Antibody replacements against a cation transporter from Anaerovibrio

The target was a cation transporter from Anaerovibrio, possibly a single domain of it, and the binder was an antibody Fv. Every structure here was modelled, and every effect on binding was a computed judgement of the modelled interface rather than a measurement.

Target sequence: MKKNIKLDGLDCAVCAGKMEDGISKLEGVKSCKISYMSQRMIIDVEDGSYDTVMKSAKKIIHDLEPDVIING

Starting design: VH: QVQLVESGGGVVQPGRSLRLSCAASGFTFSRYNMHWVRQAPGKGLEWVAVILSSGGSTSYIESVKGRFTISRDNSKNTLYLQMNSLRVEDTAVYYCALNDIGSSGSLSNWGQGTLVTVSS VL: DVVMTQSPLSLAVTLGQPASISCRSTQSLLLDEGESALNWFQQRPGQSPRRLIYKGSKLASGVPDRFSGSESGTDFTLKISRVEAEDVGLYYCMQTFENTPTFGQGTKVEIK

Structure prediction before any mutation:
Amino acid sequence: MKKNIKLDGLDCAVCAGKMEDGISKLEGVKSCKISYMSQRMIIDVEDGSYDTVMKSAKKIIHDLEPDVIING
Amino acid sequence: QVQLVESGGGVVQPGRSLRLSCAASGFTFSRYNMHWVRQAPGKGLEWVAVILSSGGSTSYIESVKGRFTISRDNSKNTLYLQMNSLRVEDTAVYYCALNDIGSSGSLSNWGQGTLVTVSS
Amino acid sequence: DVVMTQSPLSLAVTLGQPASISCRSTQSLLLDEGESALNWFQQRPGQSPRRLIYKGSKLASGVPDRFSGSESGTDFTLKISRVEAEDVGLYYCMQTFENTPTFGQGTKVEIK
Repeated sequence: MKKNIKLDGLDCAVCAGKMEDGISKLEGVKSCKISYMSQRMIIDVEDGSYDTVMKSAKKIIHDLEPDVIING
Repeated sequence: QVQLVESGGGVVQPGRSLRLSCAASGFTFSRYNMHWVRQAPGKGLEWVAVILSSGGSTSYIESVKGRFTISRDNSKNTLYLQMNSLRVEDTAVYYCALNDIGSSGSLSNWGQGTLVTVSS
Repeated sequence: DVVMTQSPLSLAVTLGQPASISCRSTQSLLLDEGESALNWFQQRPGQSPRRLIYKGSKLASGVPDRFSGSESGTDFTLKISRVEAEDVGLYYCMQTFENTPTFGQGTKVEIK
């Protein structure tokens, strides 16, 4: 299942790359792309894993950029 | 009034270097992402690089990685493009462009451009 | 990289008549409902580019409302409702959805 998630306030190309790398390695993630240009995360997750994956993904994002608002 | 004025273009031999400058005025320079876009004579537009307002986060098209460096001096309201190991294919008019806030990467204002010619 | 394909590459129009330029993306540029990371620029002869449209359909400041942008899926259209002599030049679409922005090839508009 593929989701388009707004990352409001994402303004760091290096951070976006690190987020993408970390999230792509999470169990249950088929693919993850993060664009600082459009402030979007496109994440494809195995069915039934979304809640667990998003919990971990939000932690990774906020560890790198505490002020990013993950929309919701 | 937003103004962007590029300078530093010229004619150079392959393998040489040039440094482009873009003097900015009429807006709070330090708040905005800034881009370089180029246009080879008689050709279309090609995005080259961006530097984010957050102070050093950069990205480039693949063909210039390792050769070009985008930088900014917020105290001088100036954007730079250091171009090393120039090739004939880098011949173009180089524009600096303002990435306005809230546009999702759009380019609201462009300079007049500076011509770089790389030839033997 | 996202490839942007413009058509036509050249367009001869009659003054006062409508004109339409198409741009197709190899992937979705969708930001929100009704908004995409798709931009249109005009480059008049001998001038630097000027923004016309951003976010697929939003008119940039100072641009006449005879210009409009629309989209359907990955197909994007720039329309000029009544072409004027000053509309001669090159028109480019540009995607800014991905971290490497890319332009279409350009469309030359001229008066016949």

Residues were numbered sequentially along each chain, not by an antibody convention. The site comprised the target loop at D11 and C12, the start of the helix at A13 and V14, a loop from Y36 to S38, and strand residues including N4, S35, R40 and I42. At the start, heavy-chain CDR-H2 lay against target D11 to V14 and Y36. Light-chain CDR-L3 covered the region around target M37, and CDR-L1 reached target N4 and R40. The starting design served as the first working design.

1. Heavy-chain S53D + light-chain L30Q left predicted affinity about the same. Heavy-chain S53 had only grazed target D11, and the aspartate put a like charge beside it. Light-chain Q30 kept the hydrogen bond to target N4, which used the binder's backbone. Light-chain D32 gained a salt bridge with target K6, while light-chain L31 lost its hold on target R40, so gains and losses may have cancelled. The working design was unchanged.

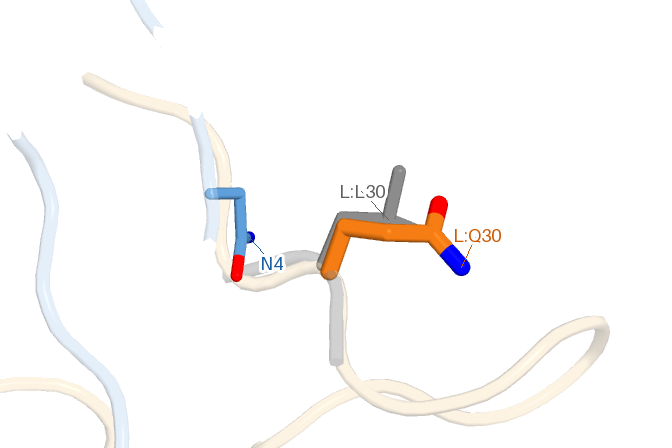
Light-chain L30Q beside target N4, with the old side chain gray, the new one orange and target residues blue. These views use one predicted model apiece and draw its polar contacts as dashes; some don't hold up in repeat predictions, and the text doesn't count them.

2. Heavy-chain N33F + S54K was expected to enhance affinity greatly. In CDR-H1, N33 had scarcely reached target D11, whereas F33 packed against both D11 and target Y36. In CDR-H2, K54 brought a positive charge to the edge of D11, where serine had made no steady contact, and neighbouring heavy-chain S53 gained a backbone hydrogen bond to D11. A larger packing surface and complementary charge could both have helped. This mutant became the working design.

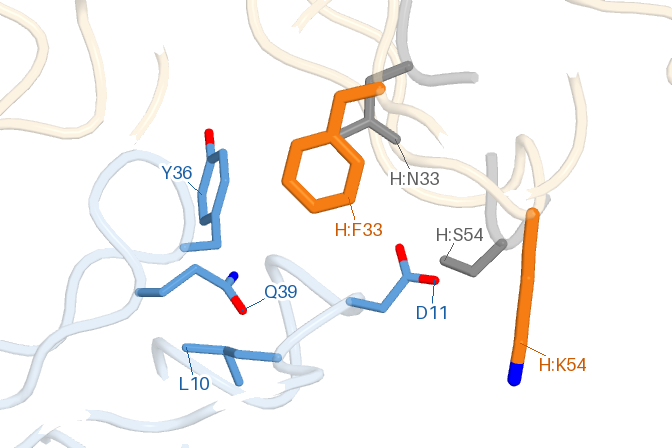
Heavy-chain N33F + S54K with target L10, D11, Y36 and Q39.

3. Heavy-chain F33K + light-chain N99F ranked lower. K33 traded the ring's packing on target D11 and Y36 for a hydrogen bond to the backbone of target M37. In CDR-L3, N99 had hydrogen-bonded to target S35 and the backbone of Y36 and M37. Phenylalanine, whose side chain cannot make those bonds, packed along target K33 to S35, S38, R40 and I42 in a different binding pose. The new packing apparently did not make up for the losses, and neither replacement was kept.

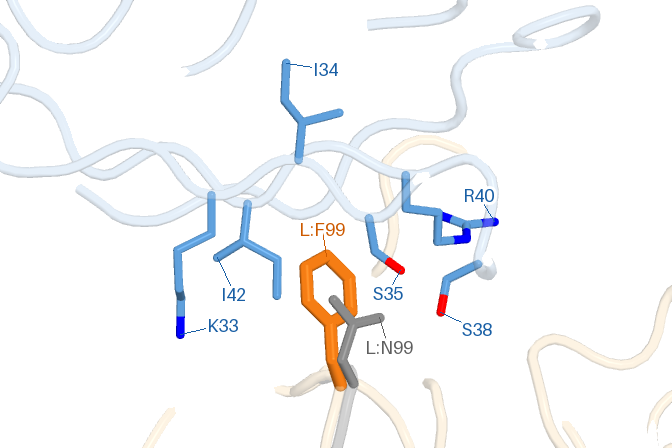
Light-chain N99F with target K33, I34, S35, S38, R40 and I42, the old binder overlaid on the new pose.

4. Predicted affinity decreased sharply with heavy-chain F33I + L52F. F33 and L52 had both packed on target D11 and Y36, and L52 also on target C12. The mutant could not be placed reliably, so its contacts were unknown. Moving the aromatic ring from one position to the other may have spoiled a close fit. The working design stood.

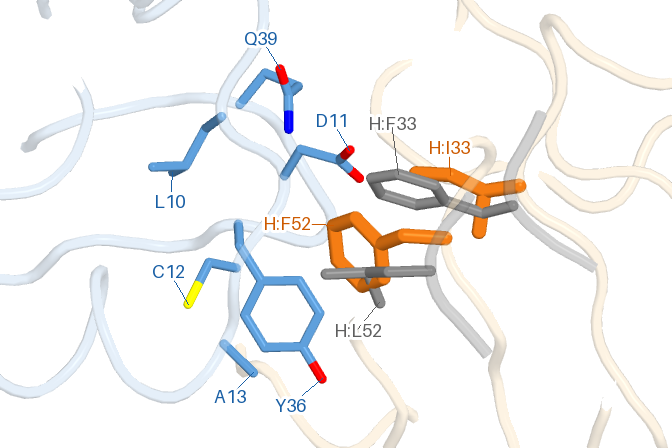
Heavy-chain F33I + L52F with target L10, D11, C12, A13, Y36 and Q39.

5. Heavy-chain F33S + L52G was expected to be a much weaker binder. Serine and glycine removed most of the nonpolar surface that had covered target D11, C12 and Y36, and no dependable complex emerged. Together with the previous mutant, this suggested that the patch needed both bulk and a particular shape. Both replacements were dropped.

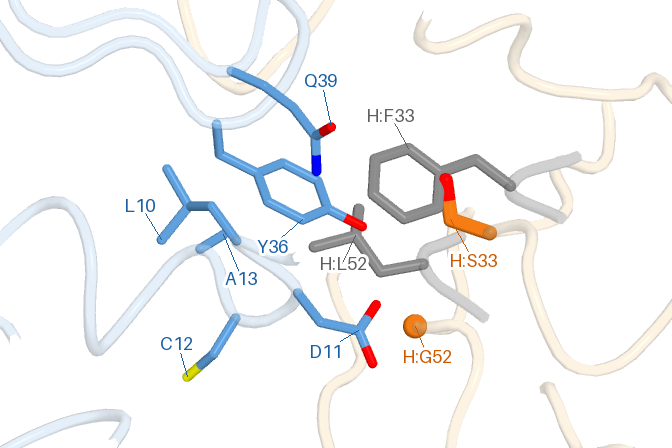
Heavy-chain F33S + L52G with target L10, D11, C12, A13, Y36 and Q39.

6. Heavy-chain S57L + I101H ranked far lower. S57 had packed on target C12 and A13 and hydrogen-bonded to the A13 backbone. Leucine packed on target A13 and V14 but lost that bond. Position 101, in CDR-H3, made no steady contact with either side chain. The lost hydroxyl was the likelier cause, since exposed backbone at the start of a helix suits a small polar partner. The mutant was set aside.

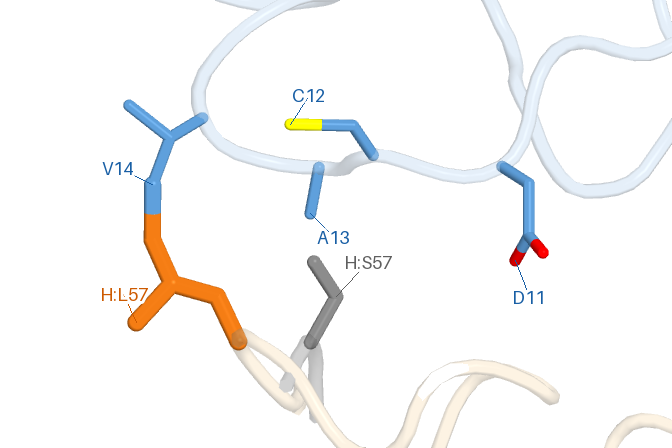
Heavy-chain S57L with target D11, C12, A13 and V14.

7. Heavy-chain L52V + G105I was expected to reduce affinity greatly. The modelled pose was too uncertain to read. The shorter valine may have fallen short of target D11, C12 and Y36, or isoleucine may have crowded target M37, which the CDR-H3 glycine had only brushed. The working design stayed as it was.

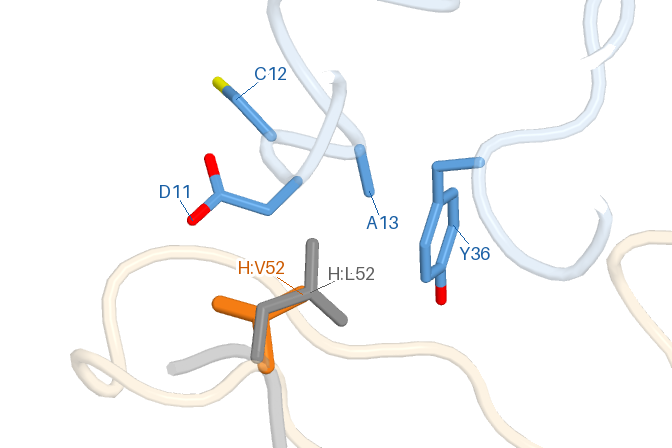
Heavy-chain L52V with target D11, C12, A13 and Y36.

8. With heavy-chain S53H + light-chain L31N, predicted affinity decreased steeply. Heavy-chain S53 had hydrogen-bonded to target D11 through both backbone and side chain. Light-chain L31 had packed on target R40, with backbone hydrogen bonds to R40 and target N4. The mutant had no trustworthy pose, and either a bulky ring beside D11 or the loss of nonpolar packing on R40 could have been responsible. It was not carried forward.

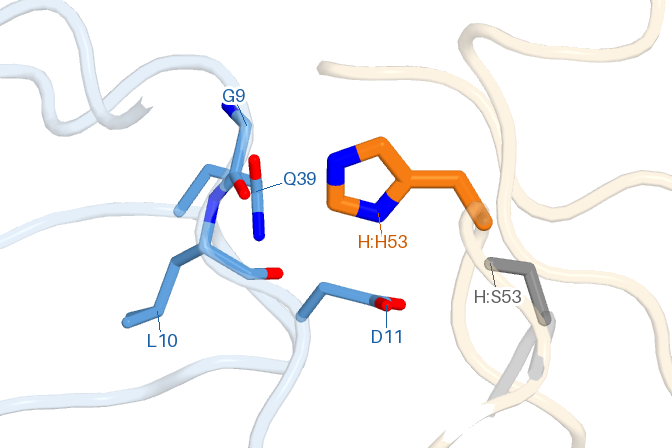
Heavy-chain S53H with target G9, L10, D11 and Q39.

9. Heavy-chain S104V + light-chain L31G ranked much lower. In CDR-H3, S104 had made only glancing contact with target M37 and S38. Glycine at light-chain 31 removed the side chain that had rested on target R40 and may have loosened the loop. With the placement again unreliable, this remained an inference. Neither replacement was retained.

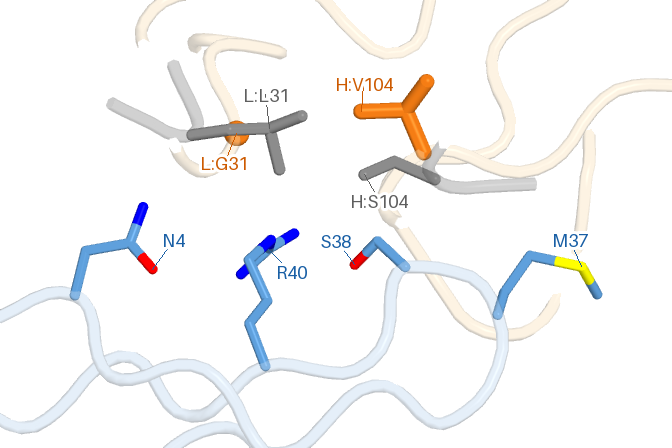
Light-chain L31G + heavy-chain S104V with target N4, M37, S38 and R40.

10. Heavy-chain S53D + N99D was expected to be a weaker binder. D53 exchanged the serine's hydrogen bonds to target D11 for a close approach of like charges, and heavy-chain F33 lost its packing on target Y36. Heavy-chain 99 only skimmed target M37 before and after. S53D may have been costlier here than in the first mutant because the serine now had bonds to lose. The working design was retained.

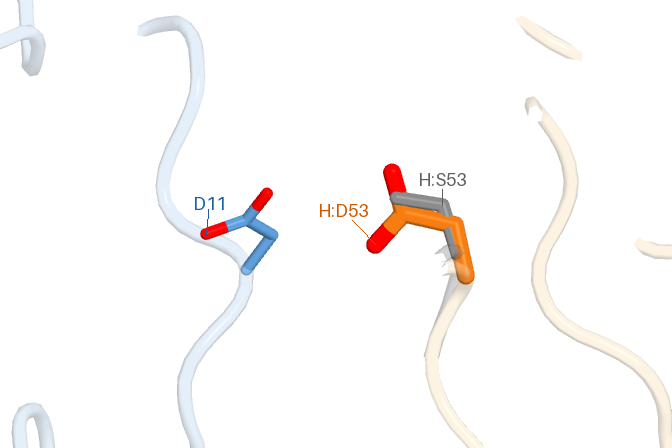
Heavy-chain S53D beside target D11.

11. Predicted affinity increased with heavy-chain I101K + light-chain E98D. Heavy-chain 101 had no steady target contact as either isoleucine or lysine. In CDR-L3, the shorter aspartate still lay at the fringe of target S35 and M37 but no longer reached target K33. The contacts did not explain the gain. This mutant became the working design.

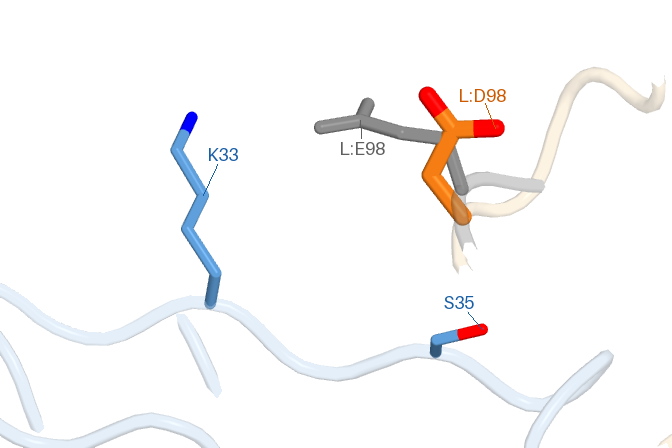
Light-chain E98D with target K33 and S35.

12. Heavy-chain G55R + light-chain T96S was expected to enhance affinity. Heavy-chain R55 packed on target C12, where glycine had made no steady contact, while light-chain 96 remained marginal to target M37 and S38. Heavy-chain K54 gained packing and a backbone hydrogen bond on target D11, and heavy-chain S59 hydrogen-bonded to target Y36, though heavy-chain V50 lost its packing on M37. Fuller engagement by CDR-H2 was a plausible explanation. The pair was adopted into the working design.

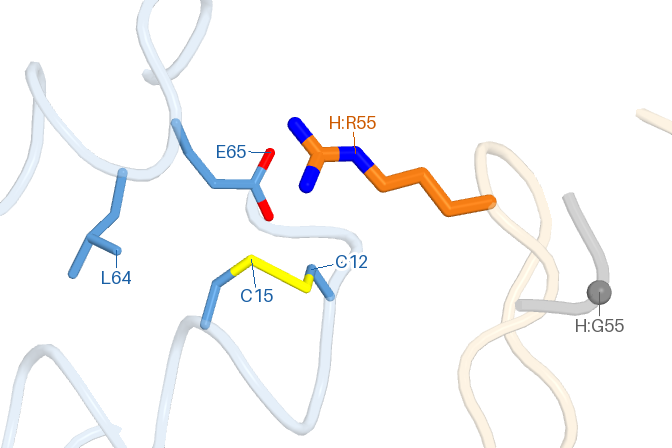
Heavy-chain G55R with target C12, C15, L64 and E65, the old binder overlaid on the new pose.

13. Heavy-chain S104D + light-chain L31F ranked far lower. Heavy-chain D104 gained packing on target S38 and a salt bridge with target R40. Light-chain F31 packed on target N4, S38 and R40, but its backbone bonded to N4 instead of R40. Light-chain L30 lost its own bond to N4, and heavy-chain S57 its packing on target A13. The added contacts may have come at the price of a displaced CDR-L1. The mutant was discarded.

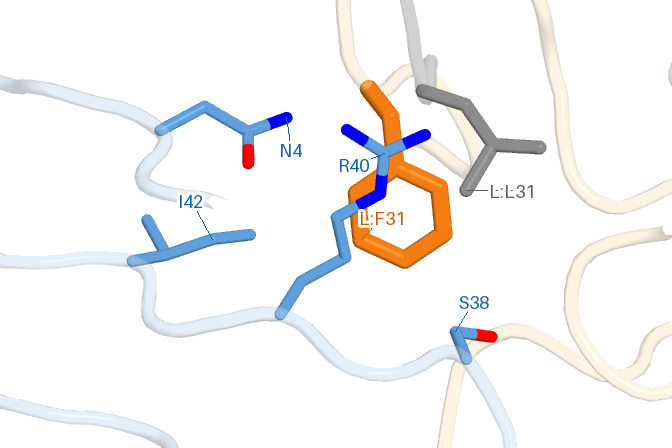
Light-chain L31F with target N4, S38, R40 and I42.

14. Light-chain L31S + D98A was expected to reduce affinity substantially. S31 gave up the leucine's packing and backbone bond to target R40, while position 98 stayed peripheral. Light-chain D32 moved onto target N4, and light-chain E33 took over its salt bridge with R40. This rearrangement suggested that leucine had helped hold CDR-L1 in place. The working design was unchanged.

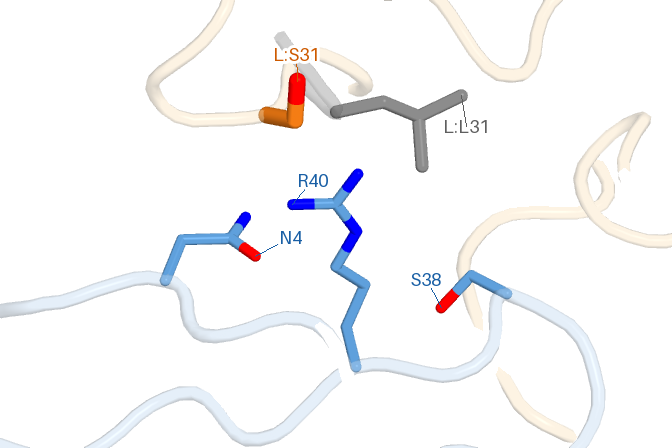
Light-chain L31S with target N4, S38 and R40.

15. Light-chain L30V + L31D was expected to be a far weaker binder. V30 lost the backbone hydrogen bond to target N4. D31 packed on target N4 and R40 and formed a salt bridge with R40, but the backbone bond to R40 and the light-chain D32 salt bridge both disappeared. The new charge pair apparently only displaced an existing one, at the cost of backbone anchoring. Neither replacement was kept.

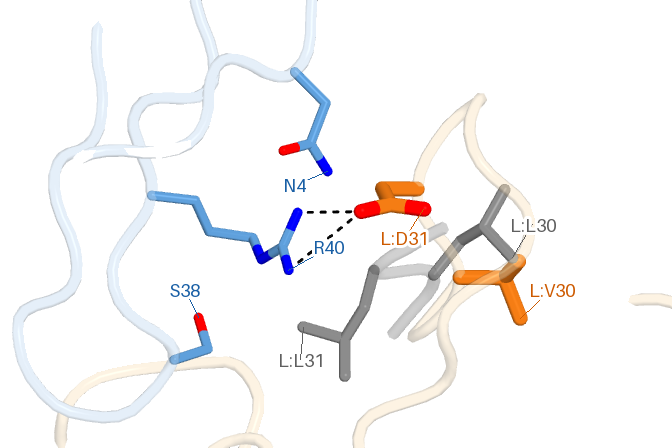
Light-chain L30V + L31D with target N4, S38 and R40.

16. Heavy-chain S53T + light-chain D32N ranked about level with the working design. Threonine preserved the hydroxyl and the hydrogen bonds to target D11. Asparagine turned the salt bridge with target R40 into a hydrogen bond, suggesting that a neutral polar partner could suffice there. The working design stayed in place.

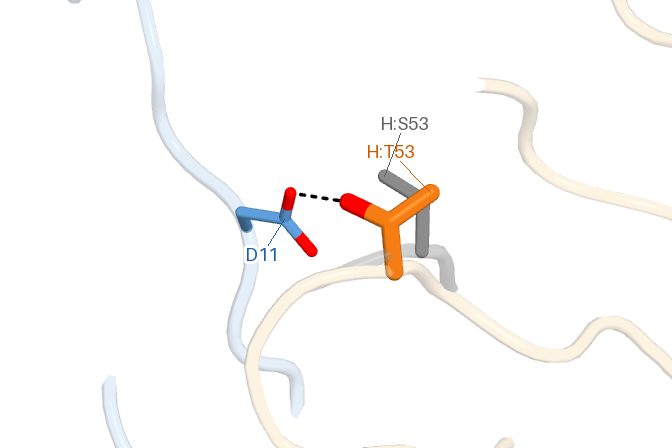
Heavy-chain S53T beside target D11.

17. For light-chain L31F + D32P, predicted affinity decreased greatly. F31 packed on target S38 and R40 without the backbone bond to R40. P32 packed on target N4, leaving the R40 salt bridge to light-chain E33, and light-chain L30 lost its bond to N4. A larger ring next to a rigid proline probably reshaped the loop. The mutant was not carried forward.

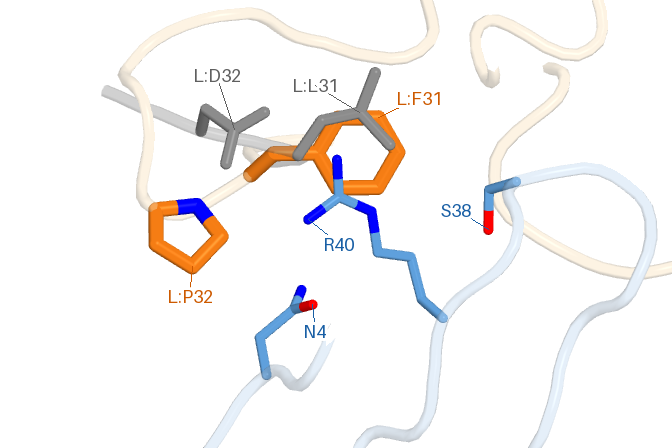
Light-chain L31F + D32P with target N4, S38 and R40.

The best design overall was mutant 12, carrying heavy-chain N33F + S54K + G55R + I101K and light-chain T96S + E98D. It ranked far higher than the start, and its interface was predicted with confidence. Its final model also showed a salt bridge from heavy-chain K54 to target D67 and a backbone-to-backbone hydrogen bond between heavy-chain G105 and target M37.

Final design: VH: QVQLVESGGGVVQPGRSLRLSCAASGFTFSRYFMHWVRQAPGKGLEWVAVILSKRGSTSYIESVKGRFTISRDNSKNTLYLQMNSLRVEDTAVYYCALNDKGSSGSLSNWGQGTLVTVSS VL: DVVMTQSPLSLAVTLGQPASISCRSTQSLLLDEGESALNWFQQRPGQSPRRLIYKGSKLASGVPDRFSGSESGTDFTLKISRVEAEDVGLYYCMQSFDNTPTFGQGTKVEIK

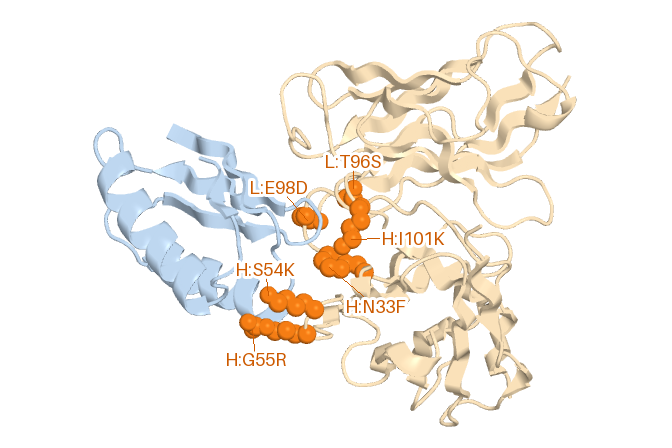
The final complex, with the target pale blue, the binder pale orange and side chains that differ from the start as orange spheres.

Because replacements came in pairs, preferences at single positions remained inferences. Around target D11, C12 and Y36, the predictions favored an aromatic ring at heavy-chain 33, leucine at 52, serine or threonine at 53, and long basic side chains at 54 and 55. They favored a small hydroxyl at heavy-chain 57 for the backbone of target A13. Along target I34 to S38, they favored the hydrogen bonds of light-chain N99 and the F97 backbone, with heavy-chain H35 and light-chain P101 packing on target M37, although of these only N99 was varied. At target N4 and R40, they favored intact CDR-L1 backbone bonds, leucine at light-chain 31 and a polar partner, aspartate or asparagine, at 32.

The predictions argued against acid or bulk at heavy-chain 53 and against disturbing the heavy-chain F33 and L52 pair. Every mutant that replaced light-chain L31 ranked far lower, even those that added a salt bridge or more packing, so the predictions favored keeping existing backbone bonds over trading them for new side-chain contacts.